# Designing a nanobody against a DUF3253 protein

The target is a DUF3253 domain-containing protein from Cyclobacteriaceae.

Target sequence: MDILKVAILEMSRIRADKSFCPSEVVRAMYPESWRHFLTDVREKAWEMYLEGEINLSQKGKSLDKHQKPRGPLRISKPISEGGC

Starting nanobody, numbered sequentially along its chain: QVQLVESGGALVQPGGSLRLSCAASGFDIIFSTMRWYRQAPGKEREWVAGIRVFTSYASYEDSVKGRFTISRDDARNTVYLQMNSLKPEDTAVYYCAKRNIFSRGGKDHYWGQGTQVTVSS

Predicted starting complex, target first:
């Protein structure tokens, strides 16, 4: 079981149309040690973005899939082709 | 639809044991804090026990420590309250409650209907 992937998807379900940062996932799972999981959750989010399972953005813009991001990220539901 | 159904309440003699169940549907309990509360006639509802299901971290009100045990069964999407060495003061309606650990505020805080536990001779 890939618990970080399952947790990201669950938070996405609970937060519906609102975005969240990767740290919120691990802060809820591991309140006392979440800092140890920041790299892991960010890497998982990137993998899921490349597979089309979530959207990742910075400053309101979706990321270039050819350039792994640095700095703060927002996770949200995948962008549909029909989404205006 | 989120639903919590408590069961297992009964009439028992002092010193007896009961196991209460809280069956959950409409969500997976793994990312929830699940809690038991009780309310005796004429009293305010009080917290009894809770479990953060993902970590299995359990906590208890002082008056039930060593007598009550909260546990999880992920396969049945259920939490249990094992109540041993029951006393007349444990008589109450017992309620199960849940909150998703990813939720903000009180939006994802649900209650069951309750199950009656009566401890008397």
């Amino acid at each position: 079981m890939d618990i970080l992937k399952v947790a990201i998807l669950e938070m996405s379900r609970i937060r519906a149309d609102k975005s969240f940062c990767p740290s919120e996932v691990v802060r809820a799972m591991y309140p006392e040690s979440w800092r140890h999981f920041l790299t892991d959750v960010r890497e998982k989010a990137w993998e899921m973005y490349l597979e089309g399972e979530i959207n990742l953005s910075q400053k309101g813009k979706s990321l270039d899939k050819h350039q792994k991001p640095r700095g703060p990220l927002r996770i949200s539901k995948p962008i549909s082709e029909g989404g205006c | 639809q989120v639903q919590l159904v408590e069961s297992g309440g009964a009439l028992v003699q002092p010193g007896g044991s009961l196991r209460l169940s809280c069956a959950a549907s409409g969500f997976d309990i793994i990312f929830s804090t699940m809690r038991w509360y009780r309310q005796a006639p004429g009293k305010e509802r009080e917290w009894v026990a809770g479990i953060r299901v993902f970590t299995s971290y359990a906590s208890y009100e002082d008056s039930v420590k060593g007598r009550f045990t909260i546990s999880r069964d992920d396969a049945r999407n259920t939490v249990y309250l094992q109540m041993n060495s029951l006393k007349p003061e444990d008589t109450a309606v017992y309620y199960c409650a849940k909150r998703n650990i990813f939720s903000r505020g009180g939006k994802d805080h649900y209650w069951g209907q309750g199950t009656q536990v009566t401890v008397s001779s």

Every structure and effect on binding here is computed, so each is presumably a reasonable guess, but none is a measurement.

## The binder's CDR3 and CDR1 loops

The binder's F102, in CDR3, nestles among the target's A7, E10, M11, V25, A28 and M29, and its backbone hydrogen-bonds to R15. What happens to affinity with F to D at position 102? Predicted affinity falls sharply, and the starting design stays. The binder no longer docks in a reliable way, probably because a small, charged aspartate cannot fill this mostly hydrophobic pocket and is costly to pull out of water.

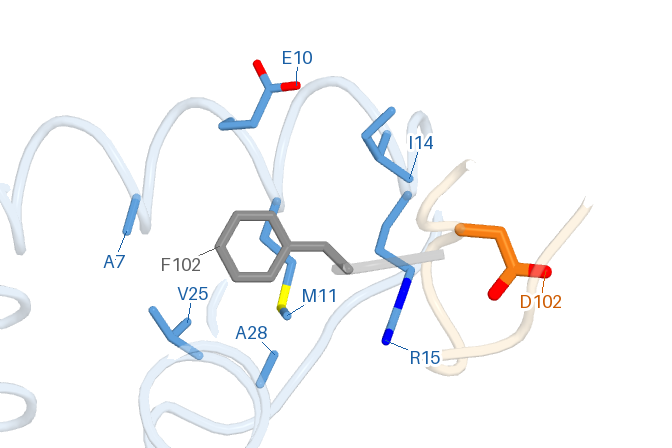
F to D at position 102, laid onto the earlier pose, with the old side chain in gray, the new one in orange and target residues, including M11, V25 and A28, in blue. Here and below, any dashes link polar atoms that lie close in one sampled model; only those that persist from model to model count as bonds in the text.

Further along CDR3, G106 has no lasting contact with the target. Does G to P at position 106 strengthen or weaken the complex? It is predicted to do neither, so glycine stays. Proline also makes no stable contact, and the loop appears to tolerate its stiffer backbone without benefiting from it.

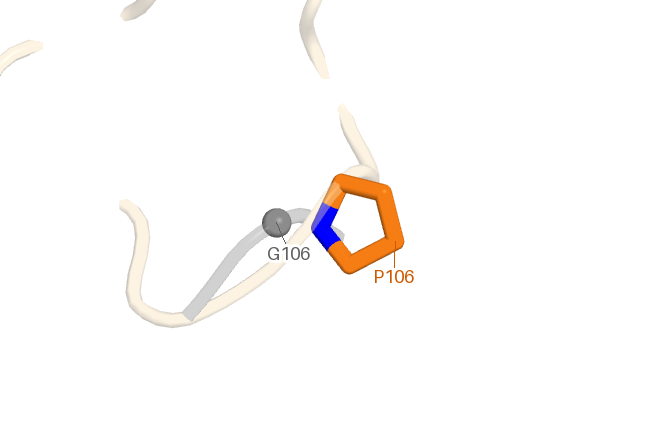
G to P at position 106, with no target residue near enough to draw.

In CDR1, F31 lies against the target's helical residues I3, V6, A7 and E10. Does F to E at position 31 leave binding better or worse? Far worse, by prediction, and the edit is dropped. No dependable pose emerges. Glutamate likely fails twice over, bringing charge to a greasy surface and placing it near the target's negative E10.

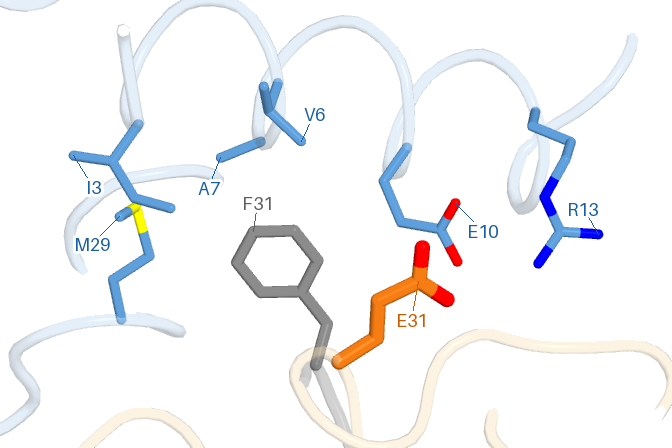
F to E at position 31, laid onto the earlier pose beside the target's I3, V6, A7 and E10.

The binder's D28, also in CDR1, makes no consistent contact with the target. What is the consequence for binding of D to S at position 28? Predicted binding is reduced, so aspartate stays. Serine makes no consistent contact either, which leaves the loss unexplained by contacts.

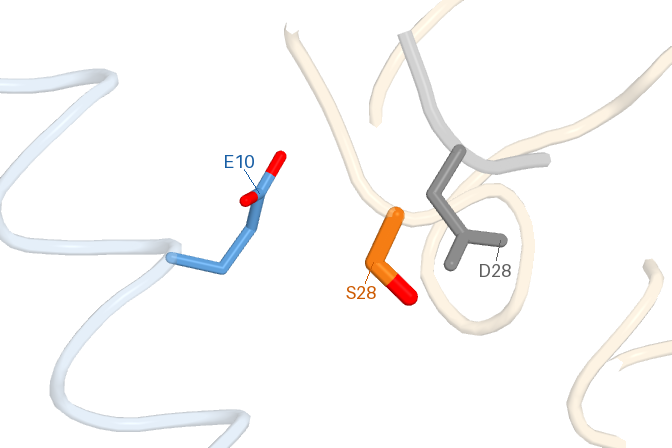
D to S at position 28, with the target's E10.

Back in CDR3, N100 hydrogen-bonds to the target's E10 and rests against I14. What happens to affinity with N to W at position 100? Computed affinity drops steeply, and the edit is discarded. The binder's placement becomes uncertain. A plausible reading is that the bulky tryptophan cannot reproduce asparagine's compact polar fit beside the helix.

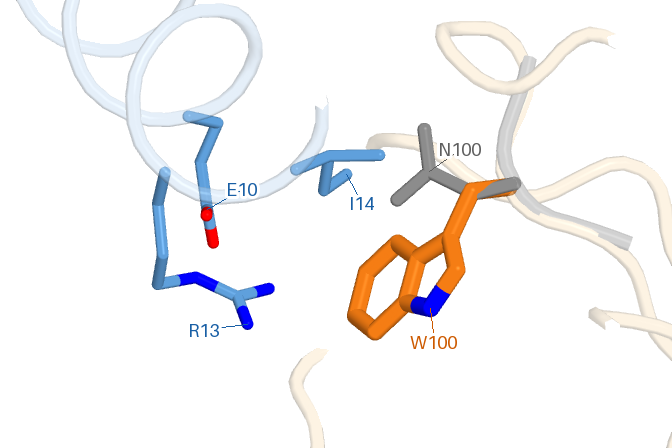
N to W at position 100, with the target's E10, R13 and I14.

The binder's F102 still occupies the pocket around the target's M11, V25 and A28. Does F to R at position 102 strengthen or weaken the complex? It greatly weakens the modelled complex, so phenylalanine stays. As with aspartate, no trustworthy pose appears. Both signs of charge fare badly, suggesting that the pocket needs a nonpolar occupant.

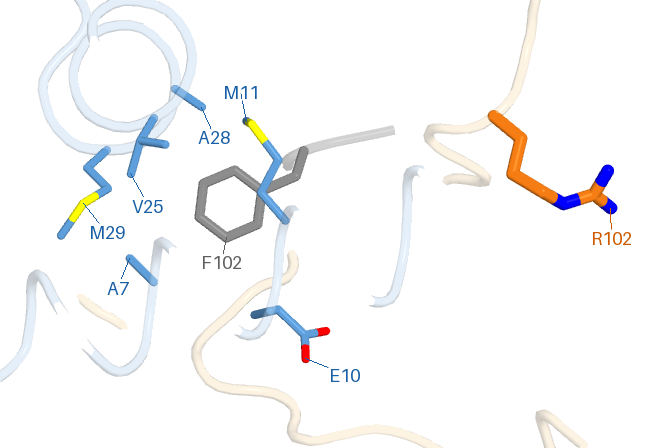
F to R at position 102, laid onto the earlier pose among the target's A7, M11, V25 and A28.

## Around the target's I3 and Y30

In CDR2, F54 touches the target's I3, M29 and Y30. Is binding better or worse with F to V at position 54? It is predicted to be better, and this becomes the best design so far. Valine keeps the contact with M29, while the binder's neighboring T55 now meets the target's Y30. The smaller side chain may let the loop settle more comfortably, even though it touches less itself.

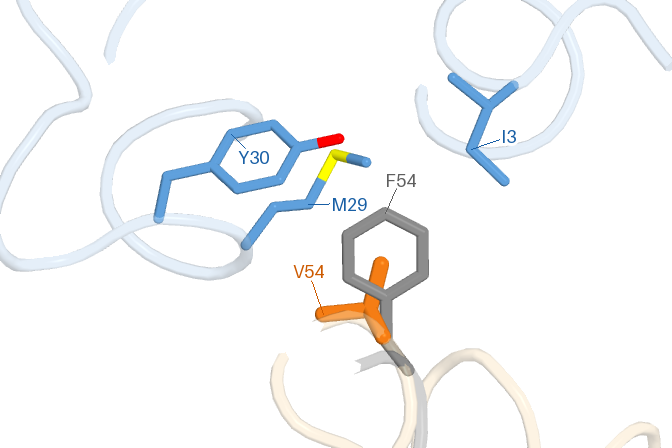
F to V at position 54, with the target's I3, M29 and Y30.

With V54 carried forward, consider the binder's F31, which covers the target's I3, V6, A7 and E10. What does the same swap, F to V at position 31, mean for binding? Expected binding is much reduced, and phenylalanine stays.

Valine reaches only A7 and E10. The binder's V54 gains the target's Y30, but CDR3 loosens: F102 loses a contact with the target's I14 and its backbone hydrogen bond to R15, and the binder's R104 no longer rests on R15. Valine seems too short to span this patch, and the whole binder may shift as a result.

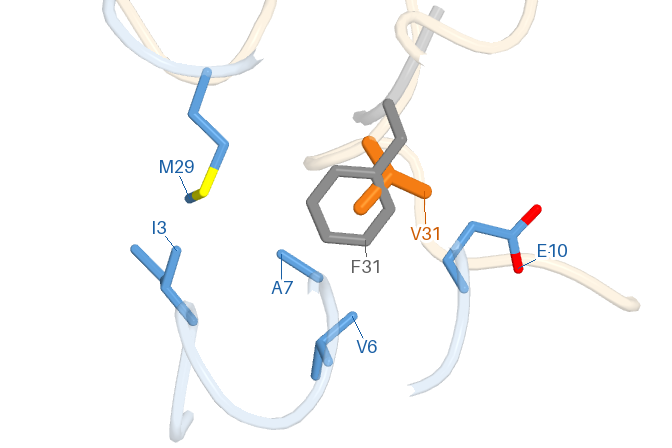
F to V at position 31, with the target's I3, V6, A7 and E10.

The binder's T55 now leans on Y30, in a loop of the target. What happens to affinity with T to I at position 55? Predicted affinity falls a long way, and the edit is left behind. The binder cannot be placed with confidence. Isoleucine adds bulk and removes a hydroxyl, and either change could upset a snug, partly polar site.

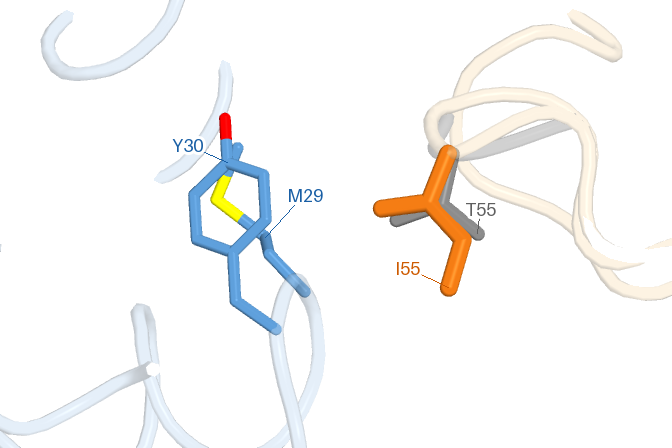
T to I at position 55, laid onto the earlier pose beside the target's M29 and Y30.

## Polar side chains in and around the interface

The binder's N100 still holds the target's E10 and touches I14. Does N to S at position 100 strengthen or weaken the complex? It weakens the predicted complex, so asparagine stays. Serine loses the hydrogen bond and only grazes I14. Elsewhere, the binder's V54 gains the target's Y30, and F102 loses the target's V25. Serine is polar, but probably lacks the reach to do asparagine's job.

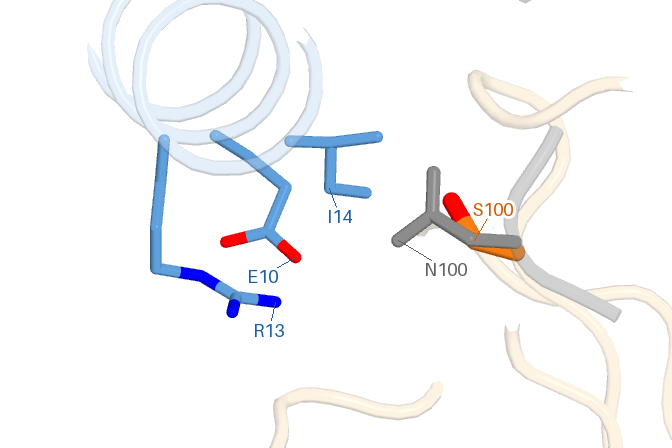
N to S at position 100, with the target's E10, R13 and I14.

In CDR1, T33 has no persistent contact with the target. Does T to I at position 33 leave binding better or worse than in the best design so far? Better, as computed, and I33 is carried forward alongside V54. Isoleucine has no persistent contact either, so the contacts do not explain the gain. It might help to support the binder's own loops.

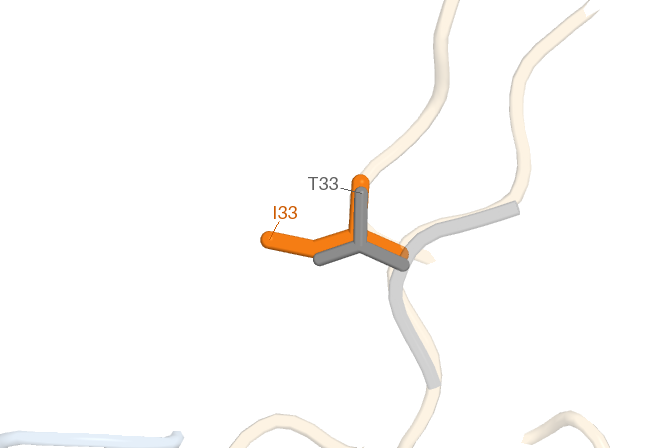
T to I at position 33, with no target residue close enough to show.

Return to the binder's T55, against the target's Y30. What is the consequence for binding of T to S at position 55? Predicted binding is enhanced, and S55 joins I33 and V54 in the best design so far. Serine keeps the contact with Y30, although the binder's F102 loses the target's M29. Since serine retains the hydroxyl and sheds a methyl group, while isoleucine does badly, the site appears to prefer something small and polar.

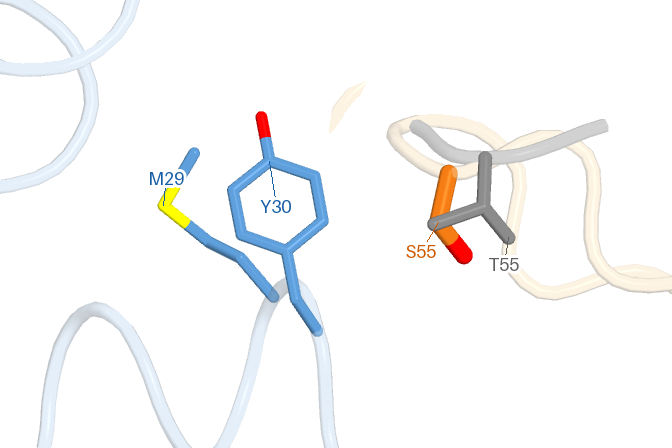
T to S at position 55, with the target's M29 and Y30.

Also in CDR2, R52 hydrogen-bonds to the backbone of the target's A28 and lies against P31. What happens to affinity with R to Q at position 52? Modelled affinity plunges, and arginine stays. No convincing pose remains. Glutamine can donate hydrogen bonds too, but it is shorter and neutral, so arginine's reach or charge probably matters where this target helix ends.

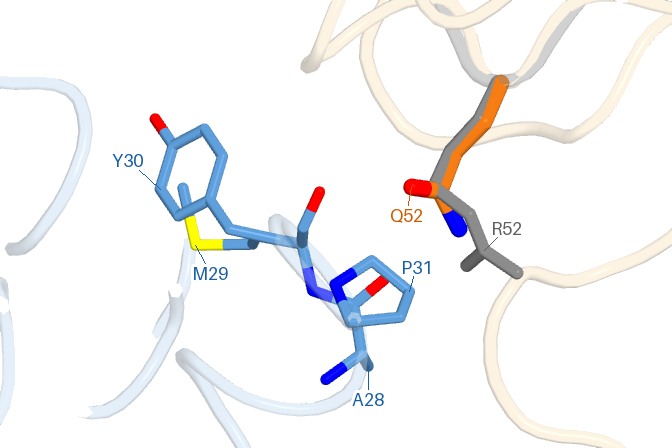
R to Q at position 52, laid onto the earlier pose beside the target's A28, M29, Y30 and P31.

Consider again the binder's N100, with its hydrogen bond to the target's E10 and its contact with I14. Does N to E at position 100 strengthen or weaken the complex? It is expected to weaken it, and the edit is not kept.

Glutamate still touches I14, but the hydrogen bond is gone, and the binder's F102 trades the target's V25 for M29. Asparagine's amide can donate a hydrogen bond to a carboxylate, whereas a charged glutamate cannot and may repel it. Together with serine and tryptophan, this points to a need for a donor of the appropriate size.

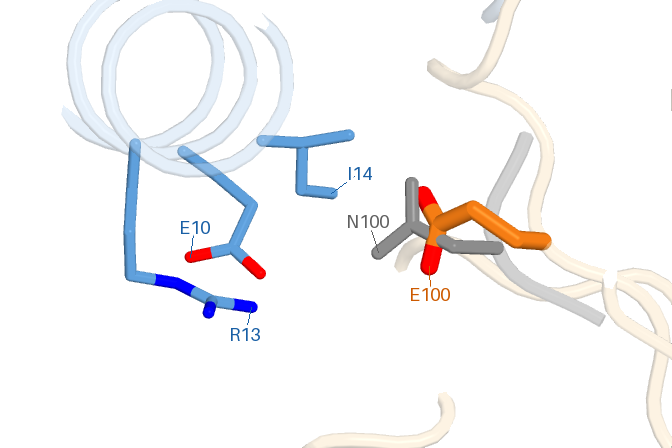
N to E at position 100, with the target's E10, R13 and I14.

The binder's Y57, in CDR2, just brushes the target's E32. Is binding better or worse with Y to Q at position 57? Neither: predicted binding looks about equal, and tyrosine stays. Glutamine does form a hydrogen bond to E32. At the rim of an interface, such a bond may do little more than replace bonds to water.

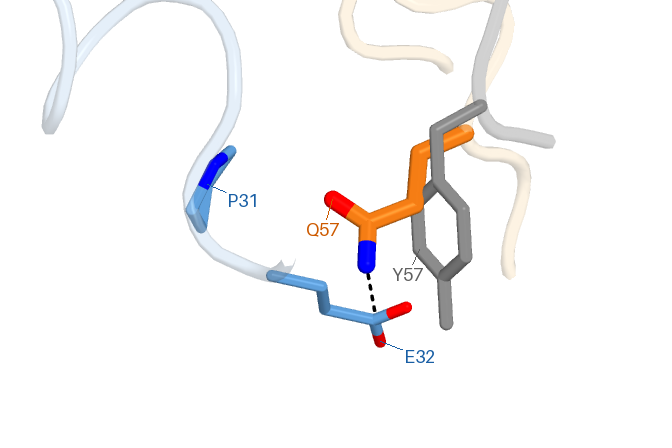
Y to Q at position 57, with the target's P31 and E32.

## Along the target's helix from I3 to R15

The binder's F31 still spans the target's I3, V6, A7 and E10. What does F to M at position 31 do to binding? Computed binding is essentially unaltered, and the best design so far keeps phenylalanine. Methionine reaches all the same target residues. This suggests that an aromatic ring is dispensable here, provided the side chain is long and hydrophobic.

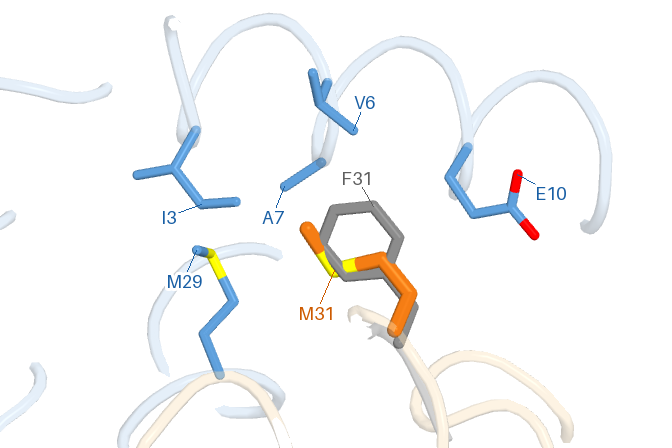
F to M at position 31, with the target's I3, V6, A7 and E10.

What happens to affinity when that same ring over the target's I3, V6, A7 and E10 is removed by F to A at position 31? Predicted affinity falls heavily, and the edit is dropped. Alanine touches only E10. The binder's I30 picks up the target's I3, but F102 loses its backbone hydrogen bond to the target's R15. As with valine, a short side chain seems to leave the helix poorly covered and unsettle CDR3.

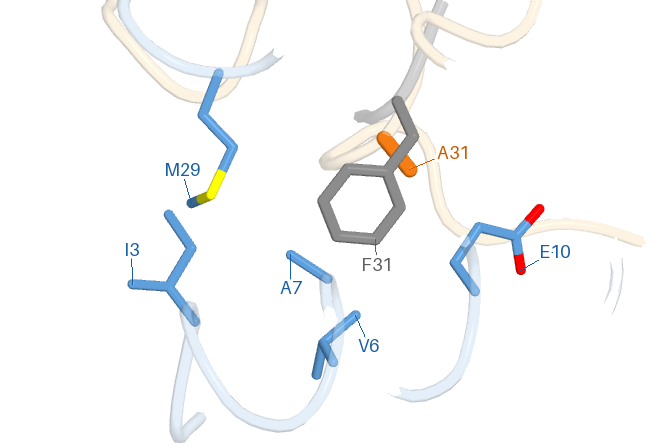
F to A at position 31, with the target's I3, V6, A7 and E10.

In CDR3, R104 lies against the target's R15, bringing like charges close together. Does R to Y at position 104 strengthen or weaken the complex? The prediction shows no clear change, so arginine stays. Tyrosine keeps the contact with R15, adds a hydrogen bond to it and removes the repulsion. Losing arginine's attraction to the target's E24 might offset those gains, though that is uncertain, since the salt bridge they form in the starting design is already absent.

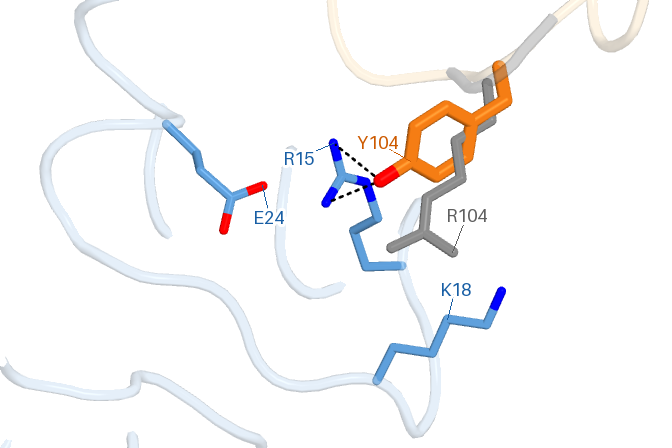
R to Y at position 104, with the target's R15, K18 and E24.

The binder's F102 now sits among the target's A7, E10, M11, I14, V25 and A28, with its backbone bonded to R15. Does F to N at position 102 leave binding better or worse? It is predicted to be far worse, and phenylalanine stays. Once more the binder finds no reliable pose. Asparagine is neutral, so charge alone cannot account for the losses at this position. The likelier common cause is replacing a large hydrophobic ring with a polar group.

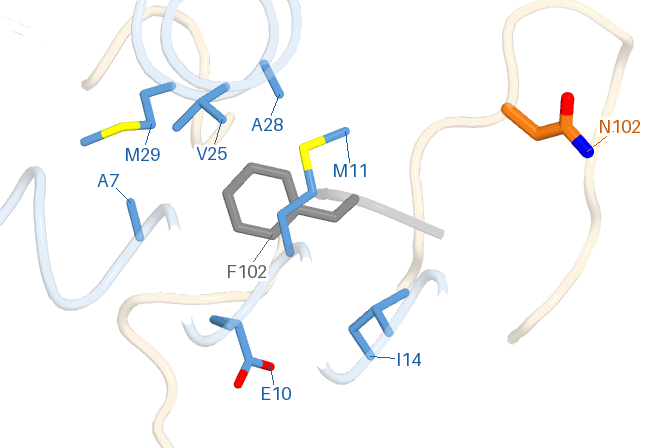
F to N at position 102, laid onto the earlier pose among the target's M11, I14, V25 and A28.

## The interface as a whole

The best design overall carries F to V at position 54, T to I at position 33 and T to S at position 55. It is predicted to bind far better than the starting design, and its interface is modelled with confidence.

Final sequence: QVQLVESGGALVQPGGSLRLSCAASGFDIIFSIMRWYRQAPGKEREWVAGIRVVSSYASYEDSVKGRFTISRDDARNTVYLQMNSLKPEDTAVYYCAKRNIFSRGGKDHYWGQGTQVTVSS

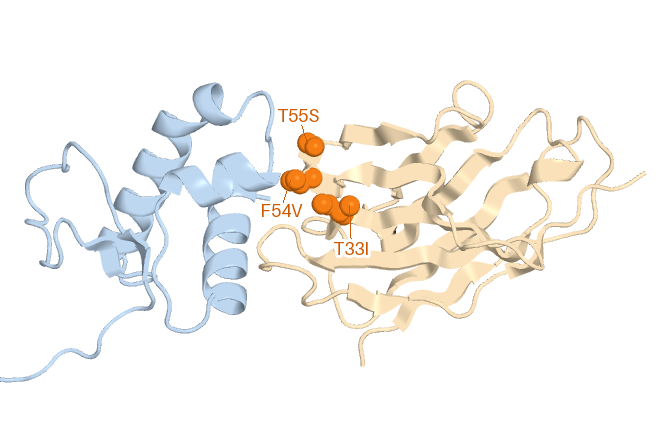
The whole final complex, with the target in pale blue, the binder in pale orange and the side chains that differ from the start as orange spheres.

So what does this target want from a binder? The predictions favor large hydrophobic side chains against its helices. Binder position 102 needs phenylalanine, among the residues tried, for the pocket around the target's M11, V25 and A28, with the binder's I101 alongside on the target's A28 and M29. Binder position 31 needs phenylalanine or methionine to cover the target's I3, V6, A7 and E10.

Around these anchors, the predictions favor well-placed hydrogen-bond donors: asparagine at binder position 100 for the target's E10, and arginine at 52 for the backbone of the target's A28. Near the target's M29 and Y30 they favor compact binder residues, valine at 54 and serine at 55. They also prefer isoleucine at 33 and aspartate at 28, for reasons the contacts do not reveal.

In the binder, they argue against polar or charged residues at 102, short or acidic ones at 31, glutamine at 52, isoleucine at 55, and tryptophan, serine or glutamate at 100. An extra hydrogen bond at 57 or 104, or a proline at 106, brings no clear predicted gain.